Target, a helix-turn-helix protein from Halomonadaceae (possibly one domain of it): MIDARTQYAPETAARLIDKAVAACTPSTRNELAERIGMTRQYLSGVYAGRKTMSYGMQVMLESITAP

Starting binder, a 79-residue minibinder: MSKEEMRENLKEMMDYQKRRAERLEREAGVDASEIIEEIERLERELEEAENVEKPEERFIRIDLRMVEVVKEVLRKLRS

Structure prediction before any mutation:
Amino acid sequence: MIDARTQYAPETAARLIDKAVAACTPSTRNELAERIGMTRQYLSGVYAGRKTMSYGMQVMLESITAP
Amino acid sequence: MSKEEMRENLKEMMDYQKRRAERLEREAGVDASEIIEEIERLERELEEAENVEKPEERFIRIDLRMVEVVKEVLRKLRS
């Protein structure tokens, strides 16, 4: 299990989100939000650093971006 | 993430997914009763976890179980 308690720094979380968006078809935040079952508002908050990325969100994003 | 942030994020996620599941039943006739029951079970577990000595481990486990709930809701939306 990945230890998510160390939490992504805001800029690192934004990079993970960018990678996850790029992995979507179409490559949009709306599509990513739908794939991970989260609101666009929550995703935007995490991207901007206003919200901390949750452990569940981290797991889902890492799964989408895994090689 | 602080305990308060974990609890609040989980409550928001549970509320959101339950509304989506109820909408599936009401508007599409899709049976989502097991999903709703699981969400409600997790809500009770979250409330109980606030009373334990090390609630963070319980919050993390609940969060990861919500990942599976989210996947199941998404599968039903696409069926």

Proteins with this fold commonly bind DNA. Here the binder lays two of its helices, helix 1 and helix 3, against one face of the target. Both the structures and the binding outcomes below are computed predictions; nothing has been measured.

In the starting model, three patches of the target matter. The first is a loop, G37, M38 and T39, with R35 and I36 at the end of the helix before it. On the binder, M13 and Y16 cover the loop, the side chain of Q17 hydrogen-bonds to the backbone of G37, V70 lies on I36 and G37, and L74 rests against R35. The second patch is T52 and S54, touched by the binder's M1. The third is the helix beginning at Y55 and G56 and running past V59 and M60. It meets the binder's M6, I60, L64 and V67, while the side chain of D63 hydrogen-bonds to the backbone of Y55 and G56.

Each mutant below is compared with the reference, meaning the best design so far. A swap is kept only if its mutant replaces the reference.

## Mutant 1: E5Q

This swap in helix 1 replaces a charged side chain with a neutral one of similar size. It is predicted to diminish binding, so the starting design remains the reference. E5 only grazes the target's T52, and Q5 holds no lasting contact at all. The mutant also loses the hydrogen bond from the backbone of the binder's M1 to the target's Q7. The loss of that neighbouring bond may matter more than the faint contact at position 5, though the model cannot separate the two.

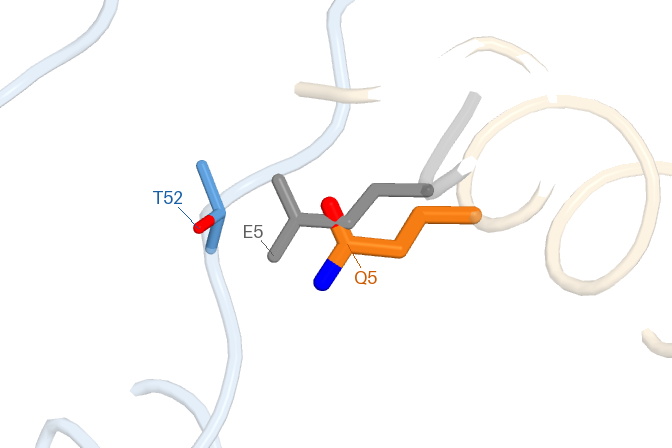
Close-up of E5Q beside the target's T52, with the old side chain in gray, the new one in orange and the target residue in blue. Dashes in these pictures mark polar contacts in a single prediction; a bond that most other predictions lack is treated as absent in the text.

## Mutant 2: N9F

Position 9 is also in helix 1, facing the target's Y42, T52 and S54. Replacing its asparagine with phenylalanine is predicted to boost binding greatly, and the mutant becomes the new reference, carrying F9 forward. N9 makes only glancing contact with those three residues, whereas F9 packs against M38, Y42 and S54. Elsewhere, D63 gains a hydrogen bond to S54 and I60 loses its packing on Y55. A likely reason for the gain is that a large aromatic ring suits the nonpolar and aromatic surface of M38 and Y42 better than a small amide does.

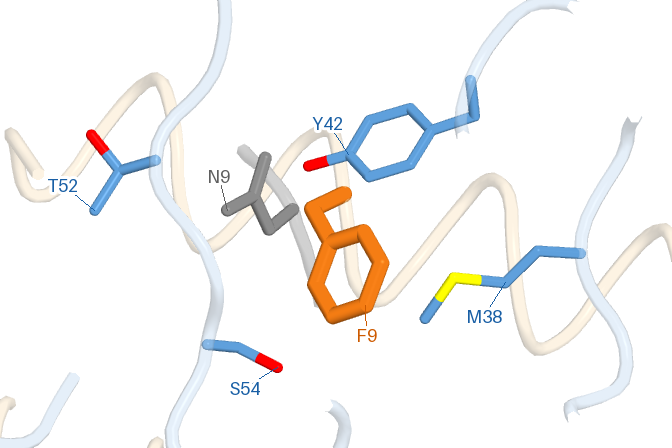
Close-up of N9F with the target's M38, Y42, T52 and S54.

## Mutant 3: M1Y

M1 sits in the loop that precedes helix 1 and, in the current reference, rests on the target's T52. Exchanging it for tyrosine is predicted to diminish binding greatly, and the reference stands. Y1 still packs on T52, so the local contact hardly explains the result. The differences lie farther off: V70 loses its packing on I36 and G37, and the salt bridge between the binder's R78 and the target's E31 disappears, while L74 gains contact with I36. Perhaps the bulkier ring is accommodated only at the cost of these distant contacts.

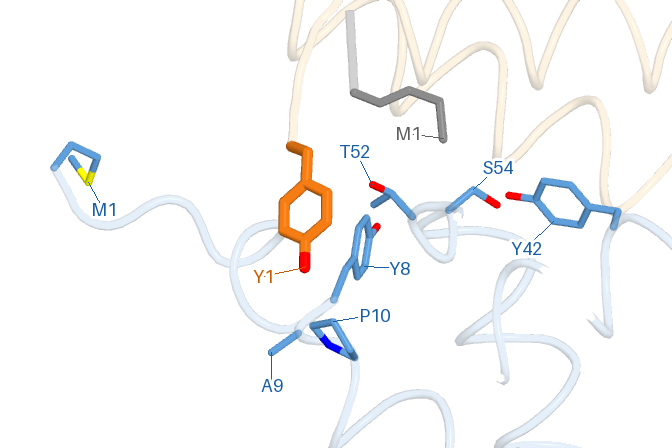
Close-up of M1Y with the target's Y42, T52 and S54 among the residues around it.

## Mutant 4: R78H

R78 lies near the end of helix 3, where it forms a salt bridge with the target's E31. With histidine in its place, binding is predicted to fall sharply, and R78 stays in the reference. H78 finds no stable partner on the target, and V70 no longer packs on G37. The simplest inference concerns charge: arginine is reliably positive and can pair with an acidic residue, while histidine is largely neutral near physiological pH.

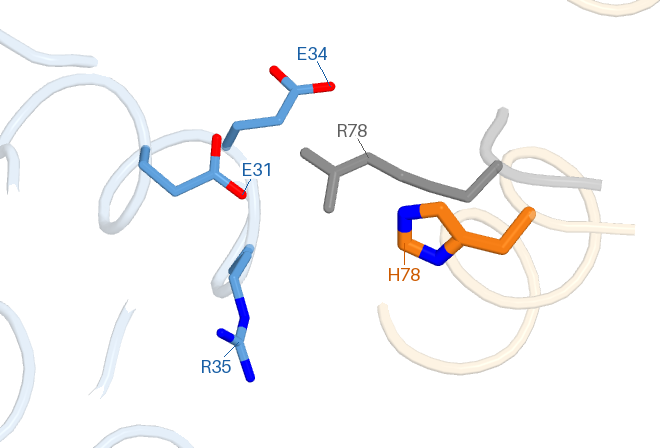
Close-up of R78H with the target's E31, E34 and R35.

## Mutant 5: Q17H and L77T

One swap is in helix 1, where the side chain of Q17 hydrogen-bonds to the backbone of G37; the other is in helix 3, where L77 lightly touches the target's E34. Together they are predicted to weaken binding a great deal, and neither is kept. H17 retains the hydrogen bond and even packs on G37, but T77 loses its light contact. Around them, Y16 comes away from M38 and T39 and V70 from I36, although I60 regains Y55. The loosened packing on the loop is a plausible cause, but the pair does not show which swap brings it about.

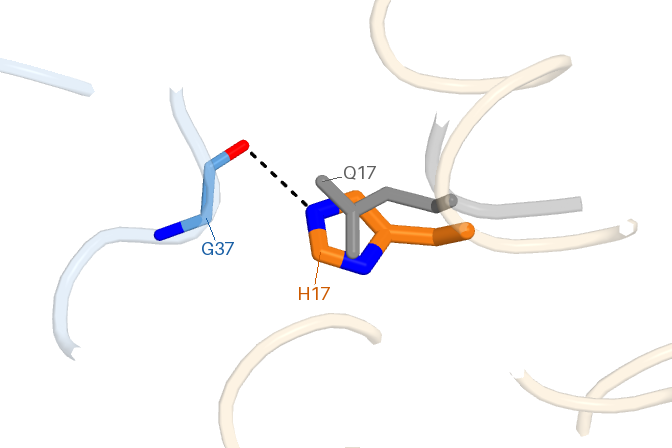
Close-up of Q17H beside the target's G37.

## Mutant 6: E56K and L64V

Both positions are in helix 3. E56 has no steady contact with the target, while L64 packs on Y55. The double mutant is predicted to diminish binding, and the reference does not change. K56 is as unattached as E56 was, and V64 no longer holds onto the target, though I60 moves onto Y55. Valine is shorter than leucine, so it may simply fail to fill the space beside Y55. Whether E56K helps, harms or does nothing cannot be told from this pair alone.

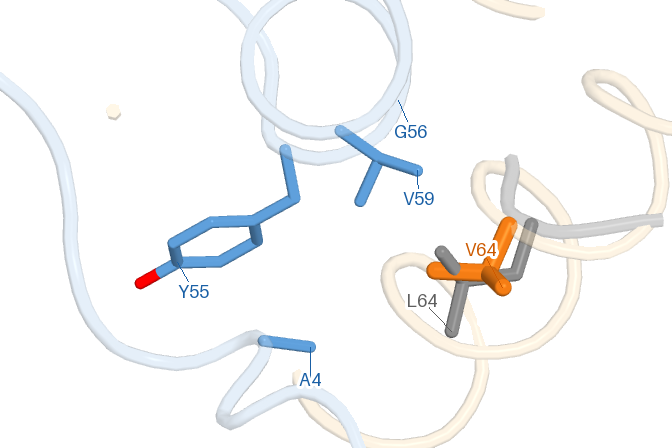
Close-up of L64V with the target's A4, Y55, G56 and V59.

## Mutant 7: I60A and L64E

Here two nonpolar residues of helix 3 change at once: I60, which packs on the target's I2, and L64, which packs on Y55. Binding is predicted to drop severely, and both original residues remain. The model does not place this mutant on the target with any confidence, so its new contacts cannot be read. One swap trims a nonpolar side chain and the other puts a negative charge where leucine met an aromatic ring. Either could be costly, and the result does not divide the blame.

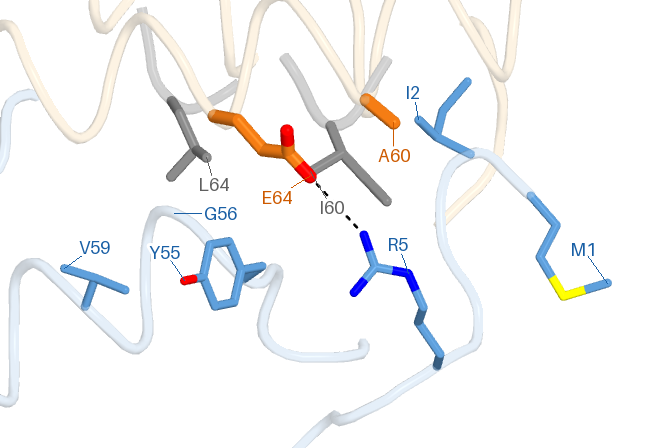
Close-up of L64E and I60A with the target's I2, R5, Y55 and V59 among the residues drawn.

## Mutant 8: L64V

This mutant tests the valine swap at position 64 by itself. It is predicted to diminish binding by a wide margin, and L64 is retained. V64 gives up Y55 for a faint touch on A4. I60 and D63 now pack on Y55 and V67 on V59, but R20 loses its hydrogen bond to the backbone of E34, R78 its salt bridge with E31, and V70 its contact with G37. The shorter side chain again appears insufficient here. The drop is larger than when E56K came along, which hints that the lysine softens the loss, though no contact made by K56 explains how.

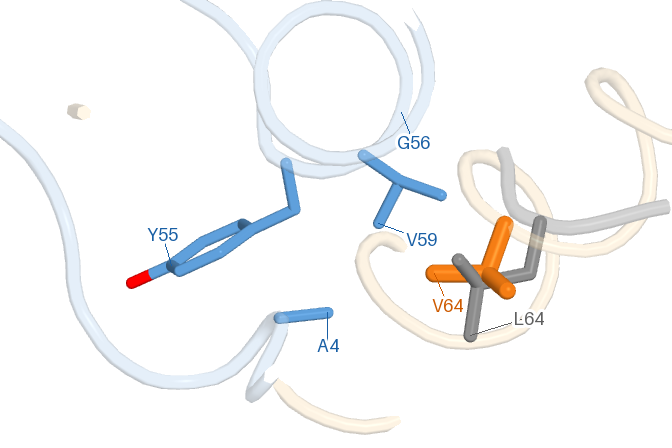
Close-up of L64V as a single swap, with the target's A4, Y55, G56 and V59.

## Mutant 9: F9Y and E56A

F9Y adds a hydroxyl group to the ring in helix 1, while E56A shortens a helix 3 side chain that has no steady contact. The prediction is a large loss of binding, so F9 and E56 stay. Y9 packs on the same three residues, M38, Y42 and S54, and A56 just brushes I2. M13 gains G37, V70 loses it, and the binder's R78 now sits near the target's R35, two like charges. The added polarity at position 9 may be unwelcome, but the contacts do not settle the matter, nor do they clear E56A.

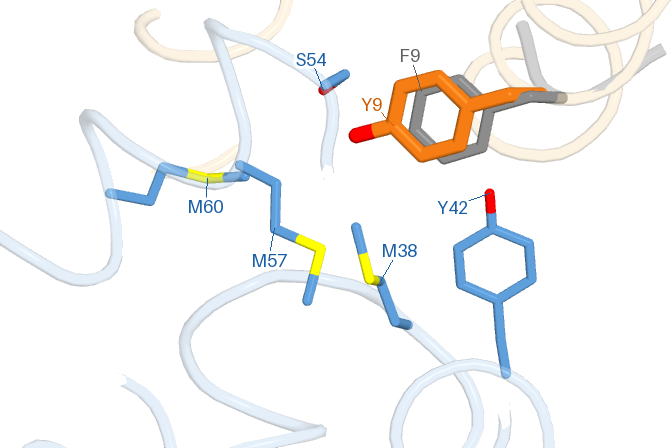
Close-up of F9Y with the target's M38, Y42, S54, M57 and M60.

## Mutant 10: F59H and V67F

Both swaps fall in helix 3. F59 has no steady contact with the target, and V67 packs on G56 and M60. The double mutant is predicted to bind much more weakly, leaving the reference as it was. H59 still lacks a partner. F67 keeps M60 but loses G56, and the salt bridge between the binder's R20 and the target's E34 is gone as well. A ring may be too large to sit close to G56, though F59H could also contribute.

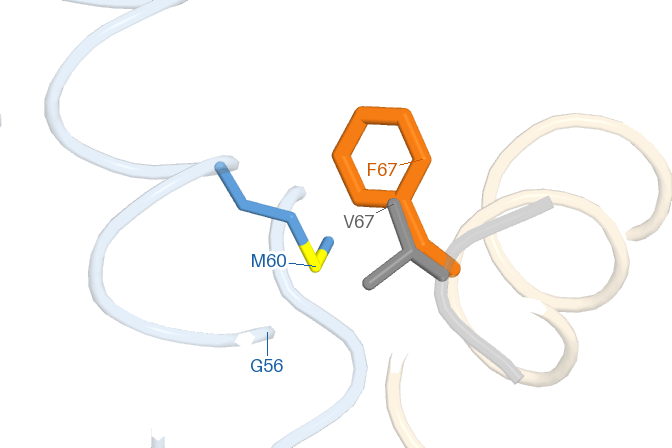
Close-up of V67F with the target's G56 and M60.

## Mutant 11: V70W

V70, in helix 3, packs on the target's I36, G37 and M60. Swapping it for tryptophan is predicted to diminish binding greatly, and valine remains. At first sight the new residue does well: its side chain hydrogen-bonds to the backbone of R35 and it packs on I36, M60, S63 and I64. F9, M13 and Y16 also pick up contacts, with M57, M60 and E34. The price is paid in helix 1, where Y16 loses T39, Q17 its hydrogen bond to G37 and R20 its salt bridge with E34. Tryptophan's bulk probably disturbs an arrangement that valine leaves intact.

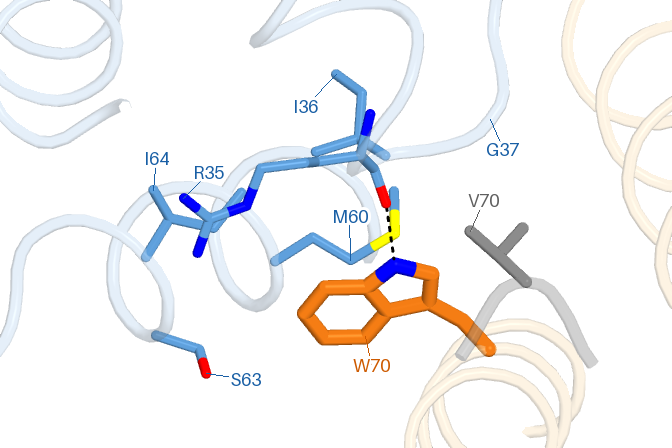
Close-up of V70W with the target's R35, I36, G37, M60, S63 and I64.

## Mutant 12: Y16W and L74V

Y16 in helix 1 packs across the G37, M38 and T39 loop; L74 in helix 3 rests on R35. Changing both is predicted to reduce binding strongly, and the reference keeps Y16 and L74. W16 trades that packing for a single hydrogen bond from its side chain to the backbone of G37. V74 still packs on R35, and R20 loses its salt bridge with E34. The lost cover over the loop is the clearest change, which points towards Y16W without proving it responsible.

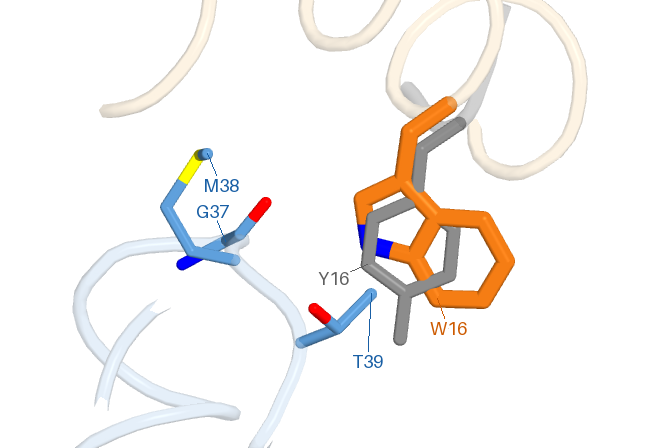
Close-up of Y16W with the target's G37, M38 and T39.

## Mutant 13: F9Q

This mutant returns an amide to position 9, one carbon longer than the original asparagine. It is predicted to diminish binding greatly, and F9 holds its place. Q9 does make polar contacts, hydrogen-bonding to Y42 and to the backbone of T52 while packing on Y42. It gives up M38 and S54, however, and elsewhere R20 loses its hydrogen bond to the backbone of E34 and V70 its contact with G37. The inference is that hydrogen bonds here do not make up for the lost nonpolar packing.

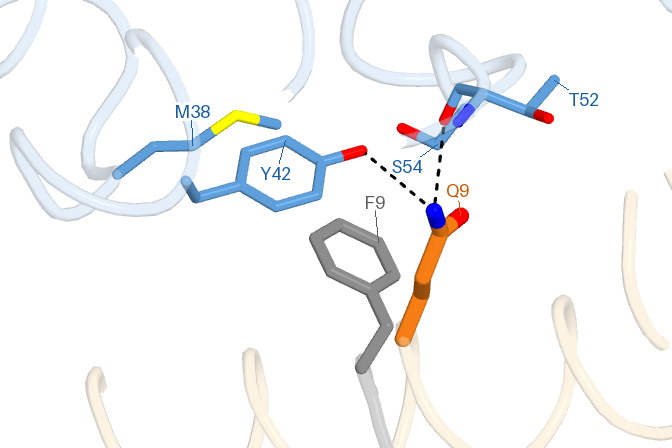
Close-up of F9Q with the target's M38, Y42, T52 and S54.

## Mutant 14: E5K and R20L

Both swaps are in helix 1. E5 lightly touches the target's K51 and T52, and R20 makes a salt bridge with E34 plus a hydrogen bond to its backbone. The pair is predicted to cause a large loss of binding, and neither swap is adopted. No trustworthy placement of the mutant emerges, so there are no new contacts to interpret. R20L removes the positive charge that pairs with E34, and E5K sets a lysine near the target's K51; both are unfavorable on charge, and they cannot be told apart.

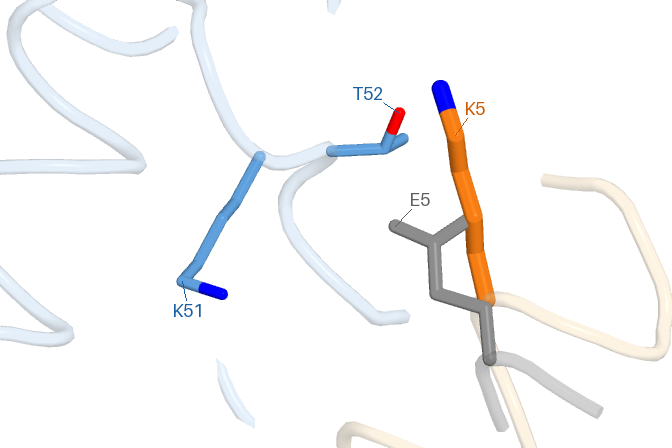
Close-up of E5K with the target's K51 and T52.

## Mutant 15: E5L and R78Q

E5 in helix 1 has only its light contact with K51 and T52, whereas R78 in helix 3 holds E31 by a salt bridge. Together these swaps are predicted to diminish binding greatly, and both are dropped. Neither L5 nor Q78 keeps a steady hold on the target. I60 gains Y55, but Y16 loses M38, V70 loses M60, and R20 its hydrogen bond to the backbone of E34. Glutamine is polar but uncharged, so it cannot replace the salt bridge; how much E5L adds is unknown.

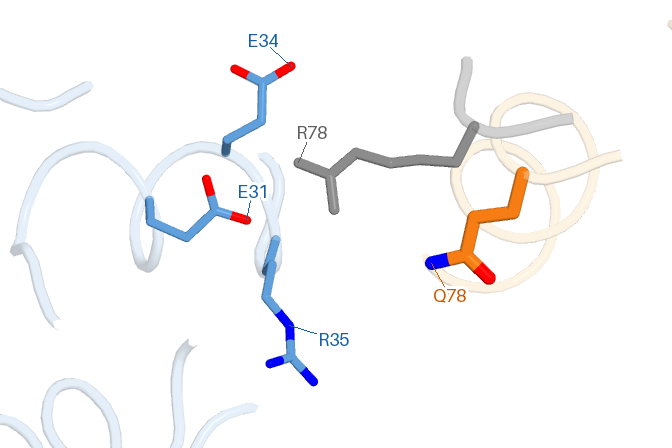
Close-up of R78Q with the target's E31, E34 and R35.

## Mutant 16: F59L and L64N

These are two helix 3 positions, one without steady contact (F59) and one packed on Y55 (L64). Binding is predicted to fall heavily, and the reference is untouched. As with some earlier mutants, the modelled placement is too uncertain to read. Asparagine is smaller and more polar than leucine, a poor match for the space beside Y55, but the contribution of F59L remains open.

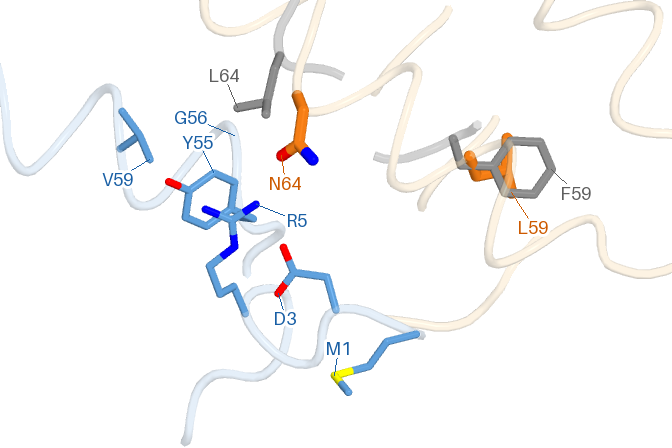
Close-up of L64N and F59L with the target's R5, Y55, G56 and V59 among the residues drawn.

## Mutant 17: F59Y and R78A

F59Y adds a hydroxyl group at a position with no steady contact, and R78A removes the side chain that pairs with E31. The prediction is again a large loss, so F59 and R78 are kept. Y59 finds no partner and A78 reaches nothing. K71 gains packing on M60, while V70 loses G37. Loss of the positive charge opposite E31 is the likeliest reason, in keeping with R78H, although F59Y cannot be excluded.

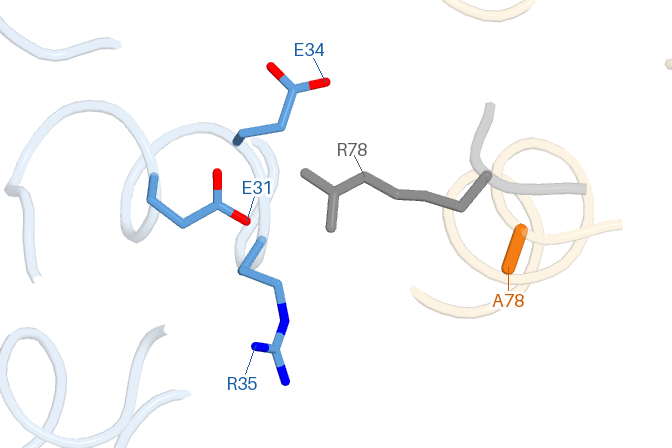
Close-up of R78A with the target's E31, E34 and R35.

## Mutant 18: M13Y and L74Y

Two tyrosines enter together, one in helix 1 and one in helix 3. M13 lightly touches I36, G37, M38 and M60, and L74 packs on R35. The double mutant is predicted to boost binding, and it becomes the reference with both swaps. The side chain of Y13 hydrogen-bonds to the backbone of I36 and packs on G37 and M38; Y74 hydrogen-bonds to E31 and packs on E34 and R35. V70 loses G37. Tyrosine can pack and hydrogen-bond at once, which may suit both places, but the gain cannot be divided between them.

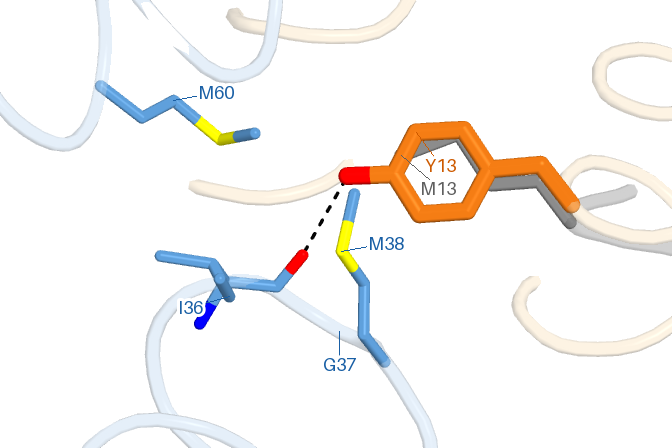
Close-up of M13Y with the target's I36, G37, M38 and M60.

## The best design and what this target wants

The best design carries N9F, M13Y and L74Y, and is predicted to bind far better than the starting one: MSKEEMREFLKEYMDYQKRRAERLEREAGVDASEIIEEIERLERELEEAENVEKPEERFIRIDLRMVEVVKEVYRKLRS

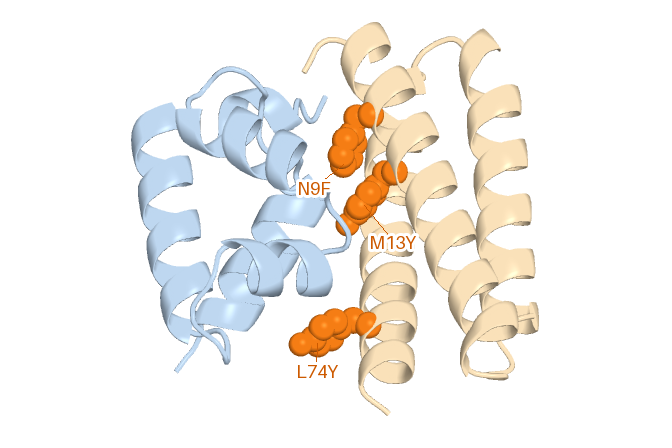
The whole complex, with the target in pale blue, the binder in pale orange and the side chains that differ from the start as orange spheres.

The predictions favor a binder that covers the target's loop and the adjoining helix ends with nonpolar and aromatic side chains, and pins the edge with positive charge. Position 9 gives the clearest lesson. Phenylalanine, against M38, Y42 and S54, far outranks asparagine and glutamine, and tyrosine also fares badly, though only alongside E56A.

Position 64 favors leucine against Y55. Valine alone is clearly worse, and glutamate and asparagine fail in pairs. Position 70 favors compact valine over tryptophan, and position 67 probably favors valine near G56. Methionine is preferred to tyrosine at position 1.

Position 78 wants arginine opposite E31: histidine fails alone, and glutamine and alanine fail in company. R20, paired with E34, probably deserves the same care. Tyrosine at 16 and glutamine at 17 look worth keeping over the loop, and tyrosines at 13 and 74 are favored as a pair. All four rest on paired swaps. E5 is best left alone, since even the mild change to glutamine is predicted to cost binding.

What to avoid is polarity in place of nonpolar packing, the loss of charges that face E31 and E34, and bulk where a small residue already fits. A new contact is no guarantee: V70W and F9Q both gain some and still fall far behind. Nor does one lost contact condemn a design, since V70 gives up G37 in the best one too.